Editing a helical minibinder against a bacterial phosphoesterase

A tryptophan, with the largest side chain a protein can offer, sits in a helix of this bacterial phosphoesterase, next to a serine and about a turn from a methionine. The enzyme was the target for a series of variants of an 86-residue minibinder.

Target sequence: MKIAVISDTHMGTPSEWLDQVYTTWLAPADILVHCGDITSPATWSYFMQHDNFFCVRGNCDWDPQLVDQLSPMISTQIGDLTLGVTHGWGPRSHVAYTVAEAFGPGYDLVCYGHTHRRDWSRLGGVQLVNPGSLGESHSLAIVTVAEDGDMDCEFIDAG

Starting binder sequence: SKYREGFSEEERRNARKAAESDTDRLFRLFDELAASKAGSPEAERAKAQILDILFKANKQHHHNPKLHKTIRKMLRTYWNIVKAIQ

The two are predicted to dock like this:
Amino acid sequence: MKIAVISDTHMGTPSEWLDQVYTTWLAPADILVHCGDITSPATWSYFMQHDNFFCVRGNCDWDPQLVDQLSPMISTQIGDLTLGVTHGWGPRSHVAYTVAEAFGPGYDLVCYGHTHRRDWSRLGGVQLVNPGSLGESHSLAIVTVAEDGDMDCEFIDAG
Amino acid sequence: SKYREGFSEEERRNARKAAESDTDRLFRLFDELAASKAGSPEAERAKAQILDILFKANKQHHHNPKLHKTIRKMLRTYWNIVKAIQ
Repeated sequence: MKIAVISDTHMGTPSEWLDQVYTTWLAPADILVHCGDITSPATWSYFMQHDNFFCVRGNCDWDPQLVDQLSPMISTQIGDLTLGVTHGWGPRSHVAYTVAEAFGPGYDLVCYGHTHRRDWSRLGGVQLVNPGSLGESHSLAIVTVAEDGDMDCEFIDAG
Repeated sequence: SKYREGFSEEERRNARKAAESDTDRLFRLFDELAASKAGSPEAERAKAQILDILFKANKQHHHNPKLHKTIRKMLRTYWNIVKAIQ
């Protein structure tokens, strides 16, 4: 199973570049996760064309349609995988610890953003991924989950 | 019936409908968008109305997997049309 993880898009409208990124890396994934700061309803609706899209609200997602539609946290089950998603909060140096504590070891994978920094780390029995910023750094992550639950992460520079 | 045949038939029917379902309205708006010039007032109006229908349906039905899947397919159709008229 492949999970594409993106965050911090900060785009007003989908671009030709974003469509190329989607077609190349995001559409082929089994699951698409956006960790918040999508910022525009148009960009949100663009990613919603993915059959298995999950999106949380970030601190820059104040458009009324986004506030109305998006939760600050997601907890879901995908097969045997317990997945958590949040944007993250608090001081940048502590976001990973704060997120790991909020979800706890009952989660196999937690996706977060906010820091604009790539992370693939294990804290408090929780595997964390932060894809970095799609908008600022053209960064995304592909997490591969094997049938035995073993996970691996590849960070992509989308150009 | 919720299915339509051809754009000119849809245009004629709109003048006579006593009530129109969100599905029928959605397909009419897809036809209007596909026939419009990118960036025109007609295109922007159609885009806004399509997304309004789909956002409301998404909120109302996000716990229904079959309807949620249908909404995602309609958004895929929407974005394919948007790219095609560019």

All structures and outcomes here are a model's predictions, plausible but never checked by experiment. Each design was made from the best one so far, called the parent, and compared with it. The starting binder, which had no reliable placement on the target, was the first parent.

The first design changed F to Y at position 55, in the binder's fourth helix, and R to K at position 72, in its fifth. It ranked about the same as the parent, which stayed in place. Both edits were conservative: tyrosine keeps the aromatic ring and adds a hydroxyl, while lysine keeps the positive charge. Neither binder could be positioned with confidence, so there were no dependable contacts to compare.

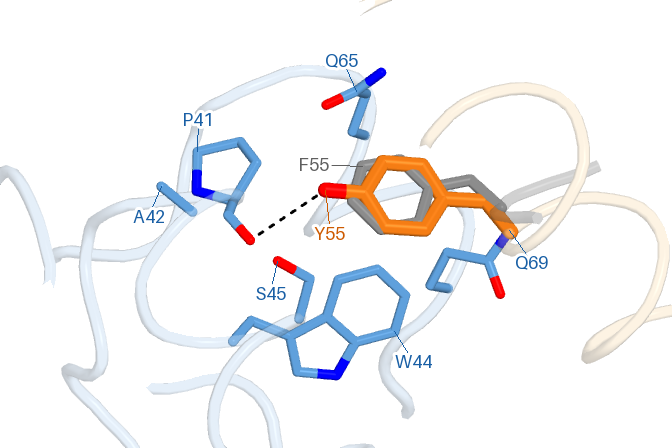
F to Y at binder position 55, with the old side chain in gray, the new one in orange, and target residues including W44, S45 and Q69 in blue. The close-ups each come from a single predicted structure, whose polar contacts are dashed; the discussion ignores those that don't recur across predictions.

Two edits in the fifth helix, R to M at position 72 and L to K at position 75, were together predicted to bind worse. In effect, a positive charge and a hydrophobic side chain traded places across one helical turn. The placement remained uncertain, and the loss could not be assigned to either edit.

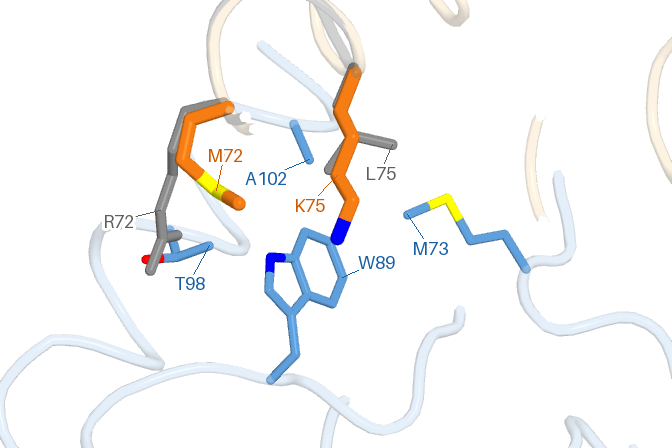
R to M at position 72 and L to K at position 75, with the old binder laid onto the new pose and target residues M73, W89, T98 and A102 drawn.

Near the end of the same helix, K to Y at position 83 ranked worse. A flexible, positively charged side chain gave way to a bulky neutral ring. The charge may have been useful there, although no trustworthy pose was available to show a partner for it.

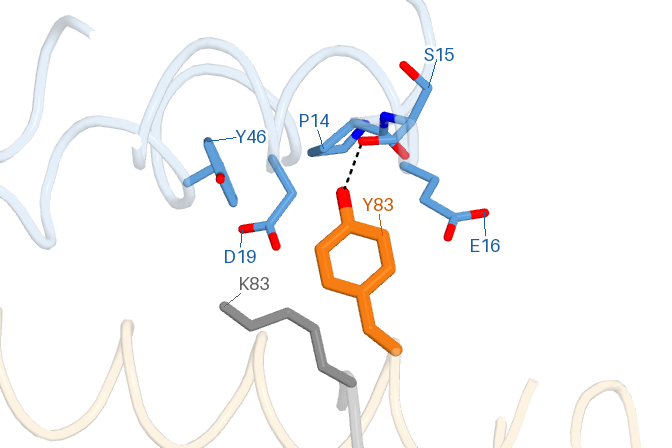
K to Y at position 83, with target residues P14, S15, E16, D19 and Y46.

Combining F to T at position 55 with R to Q at position 72 gave a predicted loss. These were the positions edited in the first design, but this time the ring and the charge were both removed. Either could have mattered, as could threonine's poorer fit in a helix, and the unsettled pose did not separate these possibilities.

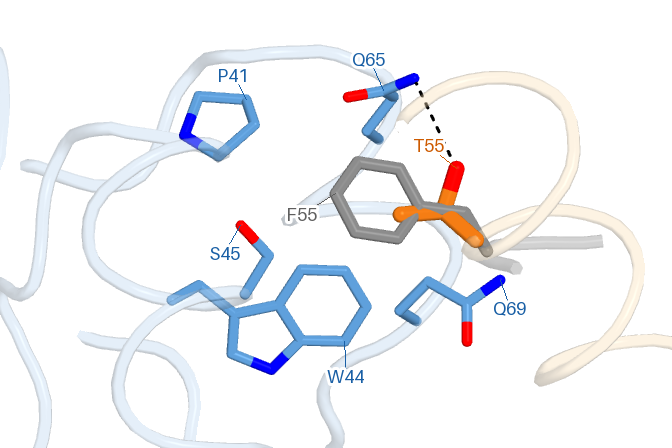
F to T at position 55, with target residues P41, W44, S45, Q65 and Q69.

With A to V at position 19, in the second helix, and K to E at position 47, in the fourth, predicted affinity decreased. Valine branches close to the backbone and suits a helix less well than alanine, while glutamate reverses lysine's charge. No reliable contacts were available to explain the result.

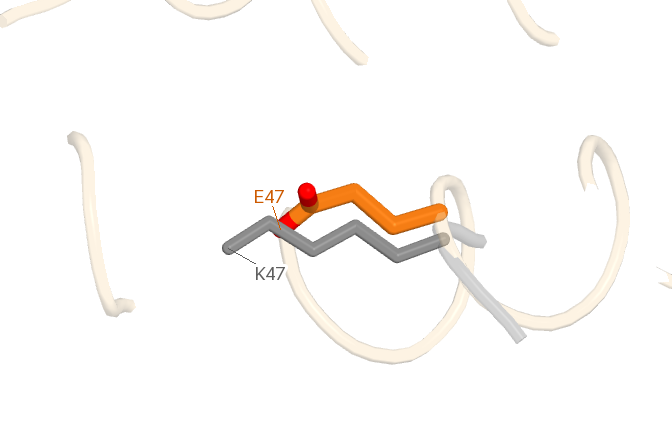
K to E at position 47, with no target residue close enough to draw.

A lone edit in the fourth helix, F to M at position 55, was predicted to bind worse. Methionine is still large and hydrophobic, but it is a flexible chain where phenylalanine is a flat ring. Although the docking stayed ambiguous, this suggested that hydrophobic character alone was not enough here.

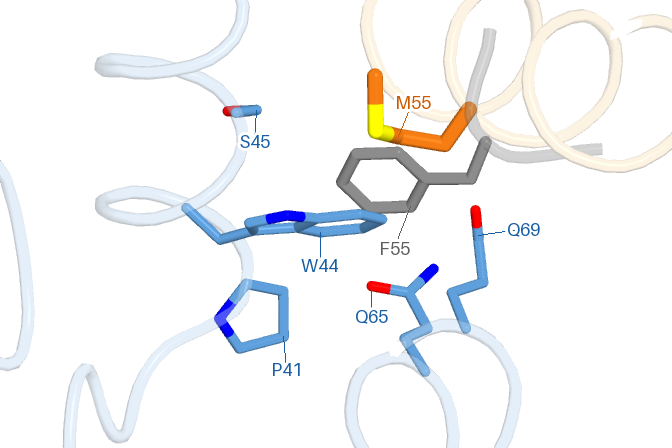
F to M at position 55, shown with the target's P41, W44, S45, Q65 and Q69.

The next design paired L to R at position 51 with K to H at position 83, and it ranked worse. It put a charge in place of a hydrophobic side chain in the fourth helix and largely removed one from the fifth. The result fitted a preference for lysine at 83, but with no firm pose and two edits at once, the arginine could equally have been responsible.

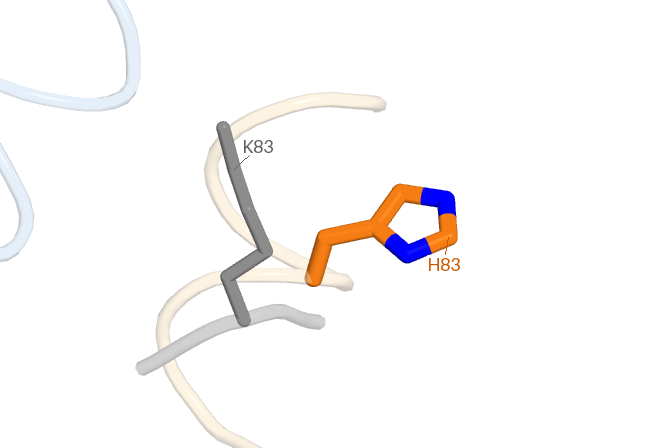
K to H at position 83, with the old binder laid onto the new pose and no target residue near enough to draw.

Changing K to A at position 59 was computed to be unfavorable. Alanine is normally comfortable in a helix such as the binder's fourth, so the likelier cost was the loss of lysine's reach or charge. This design also lacked a dependable position on the target.

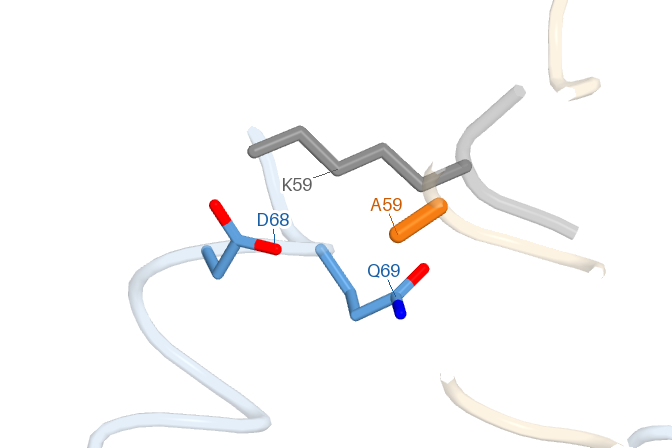
K to A at position 59, with target residues D68 and Q69.

One turn earlier, F to N at position 55 brought a predicted loss, again without a settled pose. Asparagine is small and polar, with little hydrophobic surface to bury. Of the replacements tried here, only tyrosine had appeared in a design that held level, which pointed to a preference for an aromatic ring.

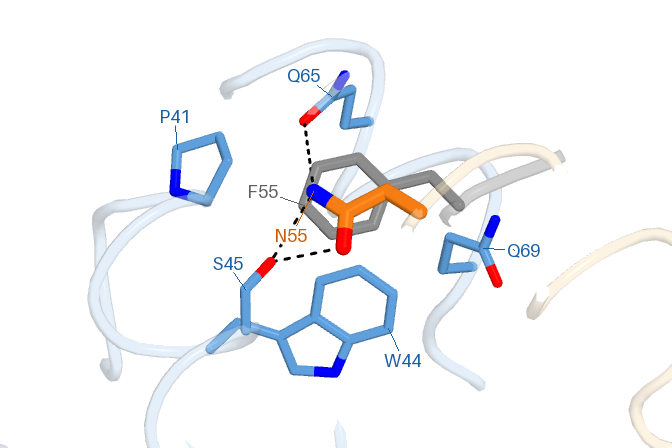
F to N at position 55, alongside target residues P41, W44, S45, Q65 and Q69.

In the fifth helix, W to F at position 79 ranked worse. Phenylalanine is aromatic too, but it lacks tryptophan's second ring and its hydrogen-bonding NH. Size or hydrogen bonding may have counted, though the placement was too uncertain to say which.

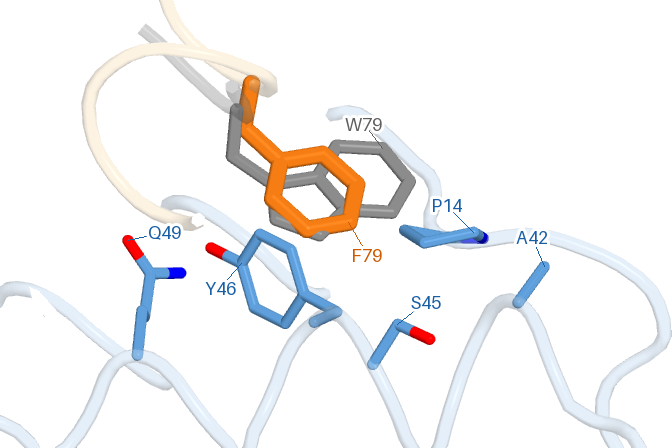
W to F at position 79, with target residues P14, A42, S45, Y46 and Q49.

Also in the fifth helix, H to M at position 68 and L to F at position 75 together gave a large predicted gain, and this design became the parent. The binder now had a well-defined pose. Its F75 rested against the target's S45 and M48, while its M68 only grazed M48.

Those target residues lie about a turn apart on a helix, and a broad ring may cover that surface better than leucine can. This would fit the earlier loss in the design with a charged lysine at 75. The contacts made F75 the more obvious contributor, but neither edit was tried alone, so the credit belonged to the pair.

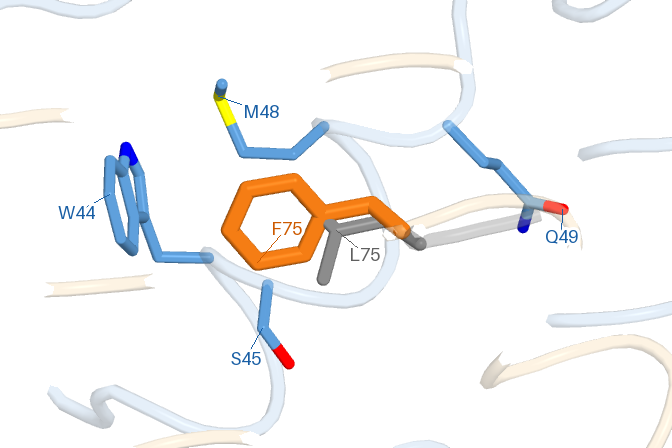
L to F at position 75, with target residues W44, S45, M48 and Q49.

On this new parent, A to G at position 35 was predicted to bind worse. The position lay in the binder's third helix, and neither residue kept up a contact with the target. Glycine makes a backbone more flexible, so a less stable helix is a possible explanation.

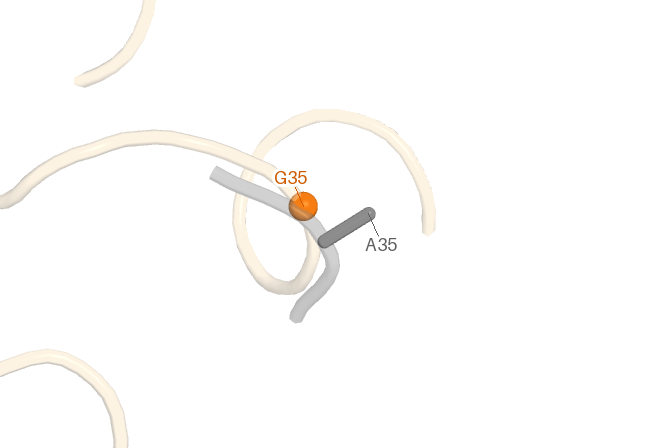
A to G at position 35, with no target residue within drawing distance.

After R to S at position 76, in the fifth helix, predicted affinity decreased. The arginine had packed against the target's Q49, hydrogen-bonded to that residue's backbone and formed a salt bridge with D51 in the adjoining loop. Serine, short and uncharged, merely brushed Q49. The binder's W79 picked up packing against the target's A42, but that apparently did not make up for the lost polar interactions.

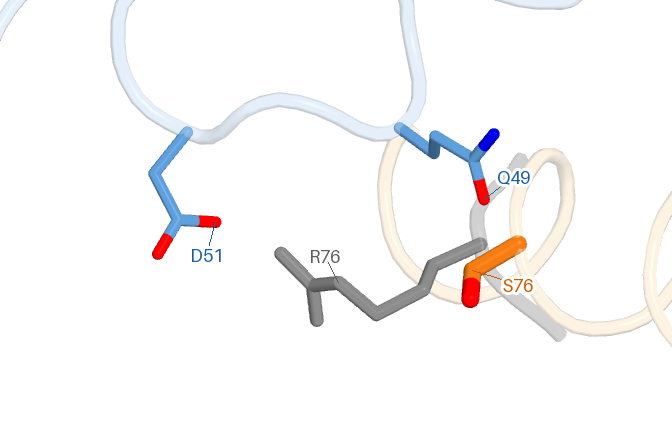
R to S at position 76, with target residues Q49 and D51.

Back in the fourth helix, K to A at position 56 ranked better and was carried forward into the parent. Neither lysine nor alanine touched the target consistently, so the contacts did not explain the gain. Alanine may have steadied the helix, or removing a charge may have eased repulsion among nearby binder lysines.

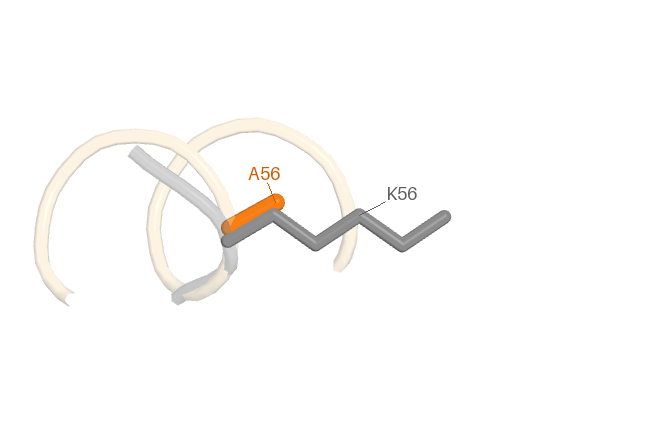
K to A at position 56, with no target residue close enough to show.

Exchanging R to K at position 76 produced a large predicted loss. Lysine still lay against the target's Q49, but the hydrogen bond to its backbone and the salt bridge with D51 were gone, even though the charge was unchanged. Taken with the serine result, this suggested that the site needed arginine's long, forked side chain, which can donate hydrogen bonds in several directions. The contacts did not reveal why lysine fell further behind its parent than serine had.

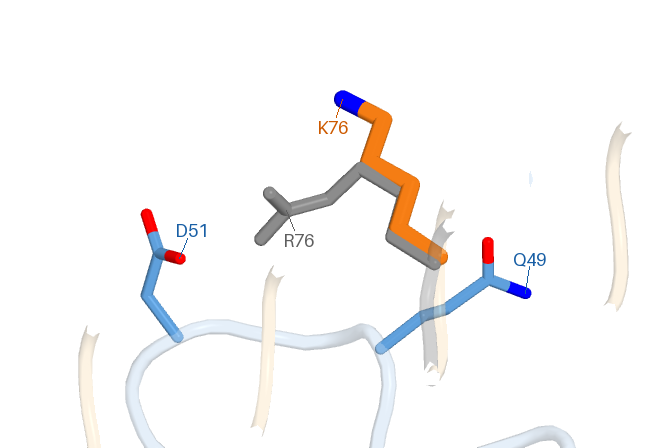
R to K at position 76, shown with the target's Q49 and D51.

The edit L to T at position 51, in the fourth helix, was computed to be unfavorable. Leucine had made glancing contact with the target's S45, whereas threonine made no lasting contact, although the binder's F75 gained packing against the target's W44. Since the design with arginine here had also ranked worse, a hydrophobic residue may help support the edge of the interface or the binder's own fold.

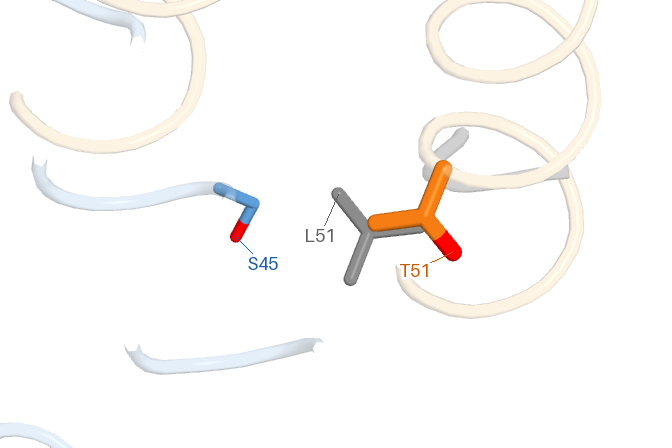
L to T at position 51, with target residue S45.

In a binder loop, S to A at position 36 was predicted to bind worse. Neither side chain engaged the target steadily, leaving no direct explanation at the interface. A serine hydroxyl can hold a turn in shape by bonding to nearby backbone, and alanine may have removed such support.

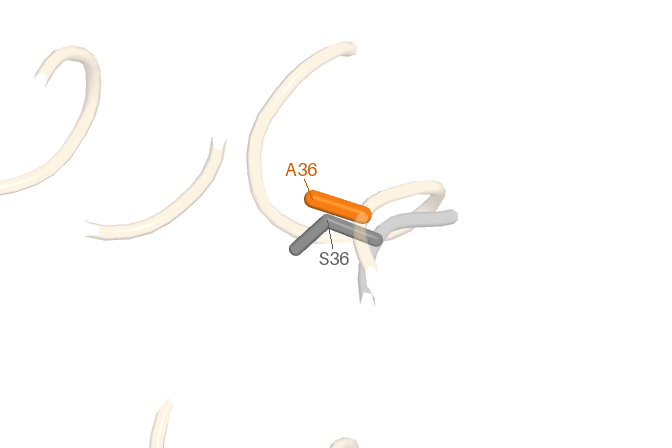
S to A at position 36, with no target residue near enough to appear.

A design with H to N at position 63, in a loop, and T to I at position 70, in the fifth helix, left predicted affinity essentially unchanged, and the parent was retained. Neither position held a contact with the target before or after. Both may be tolerant sites, although opposing effects could have cancelled.

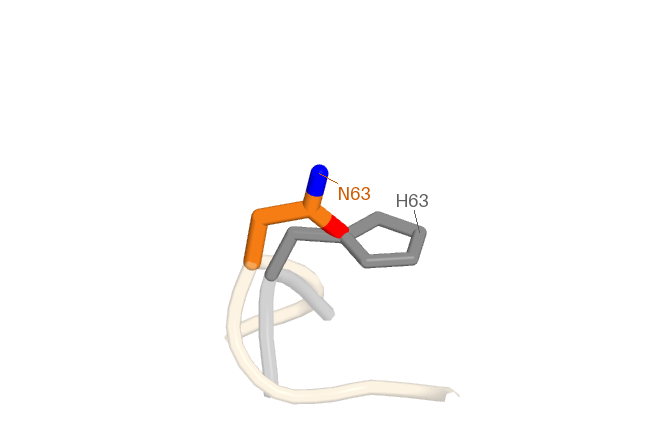
H to N at position 63, with no target residue close enough to include.

The best design overall was therefore the one carrying K to A at position 56, H to M at position 68 and L to F at position 75. It ranked far better than the start, and its interface was predicted with confidence.

Final binder sequence: SKYREGFSEEERRNARKAAESDTDRLFRLFDELAASKAGSPEAERAKAQILDILFAANKQHHHNPKLMKTIRKMFRTYWNIVKAIQ

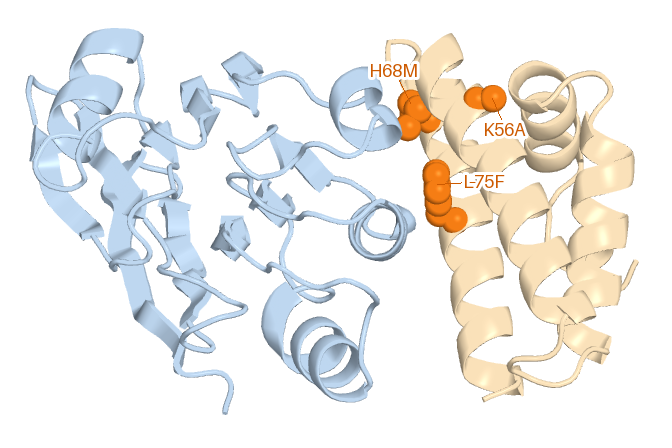
The whole final complex, with the target in pale blue, the binder in pale orange and the side chains that differ from the start as orange spheres.

This complex offered likely reasons for several early losses. From the binder's fourth helix, F55 nestled against the target's P41, W44, S45 and Q65, and its backbone hydrogen-bonded to Q69. The binder's N58 also met W44 and hydrogen-bonded to Q69, while its K59 formed a salt bridge with the target's D68.

From the fifth helix, R72 lay along the target's M48 and D51 and hydrogen-bonded to the backbone of H50 and F53. The binder's W79 covered the target's P14, S45 and Y46 and hydrogen-bonded to S45, something a phenylalanine side chain could not reproduce. The binder's K83 paired with the target's D19, and both designs that replaced it had ranked worse.

For this target, the predictions favor aromatic side chains over the helical patch around W44, S45 and M48: phenylalanine at binder position 55, where tyrosine may be tolerated, tryptophan at 79, and phenylalanine at 75, introduced together with methionine at 68. Around them they favor polar side chains matched to the target's acids and hydrogen-bonding groups: lysines at 59 and 83, asparagine at 58, a positive residue at 72, and specifically arginine at 76. They argue against removing or shrinking the rings, neutralizing those charges, or treating lysine as a substitute at 76. Beyond the main contacts, they favor leucine at 51, alanine at 56 and serine at 36, with glycine kept out of the helix at 35.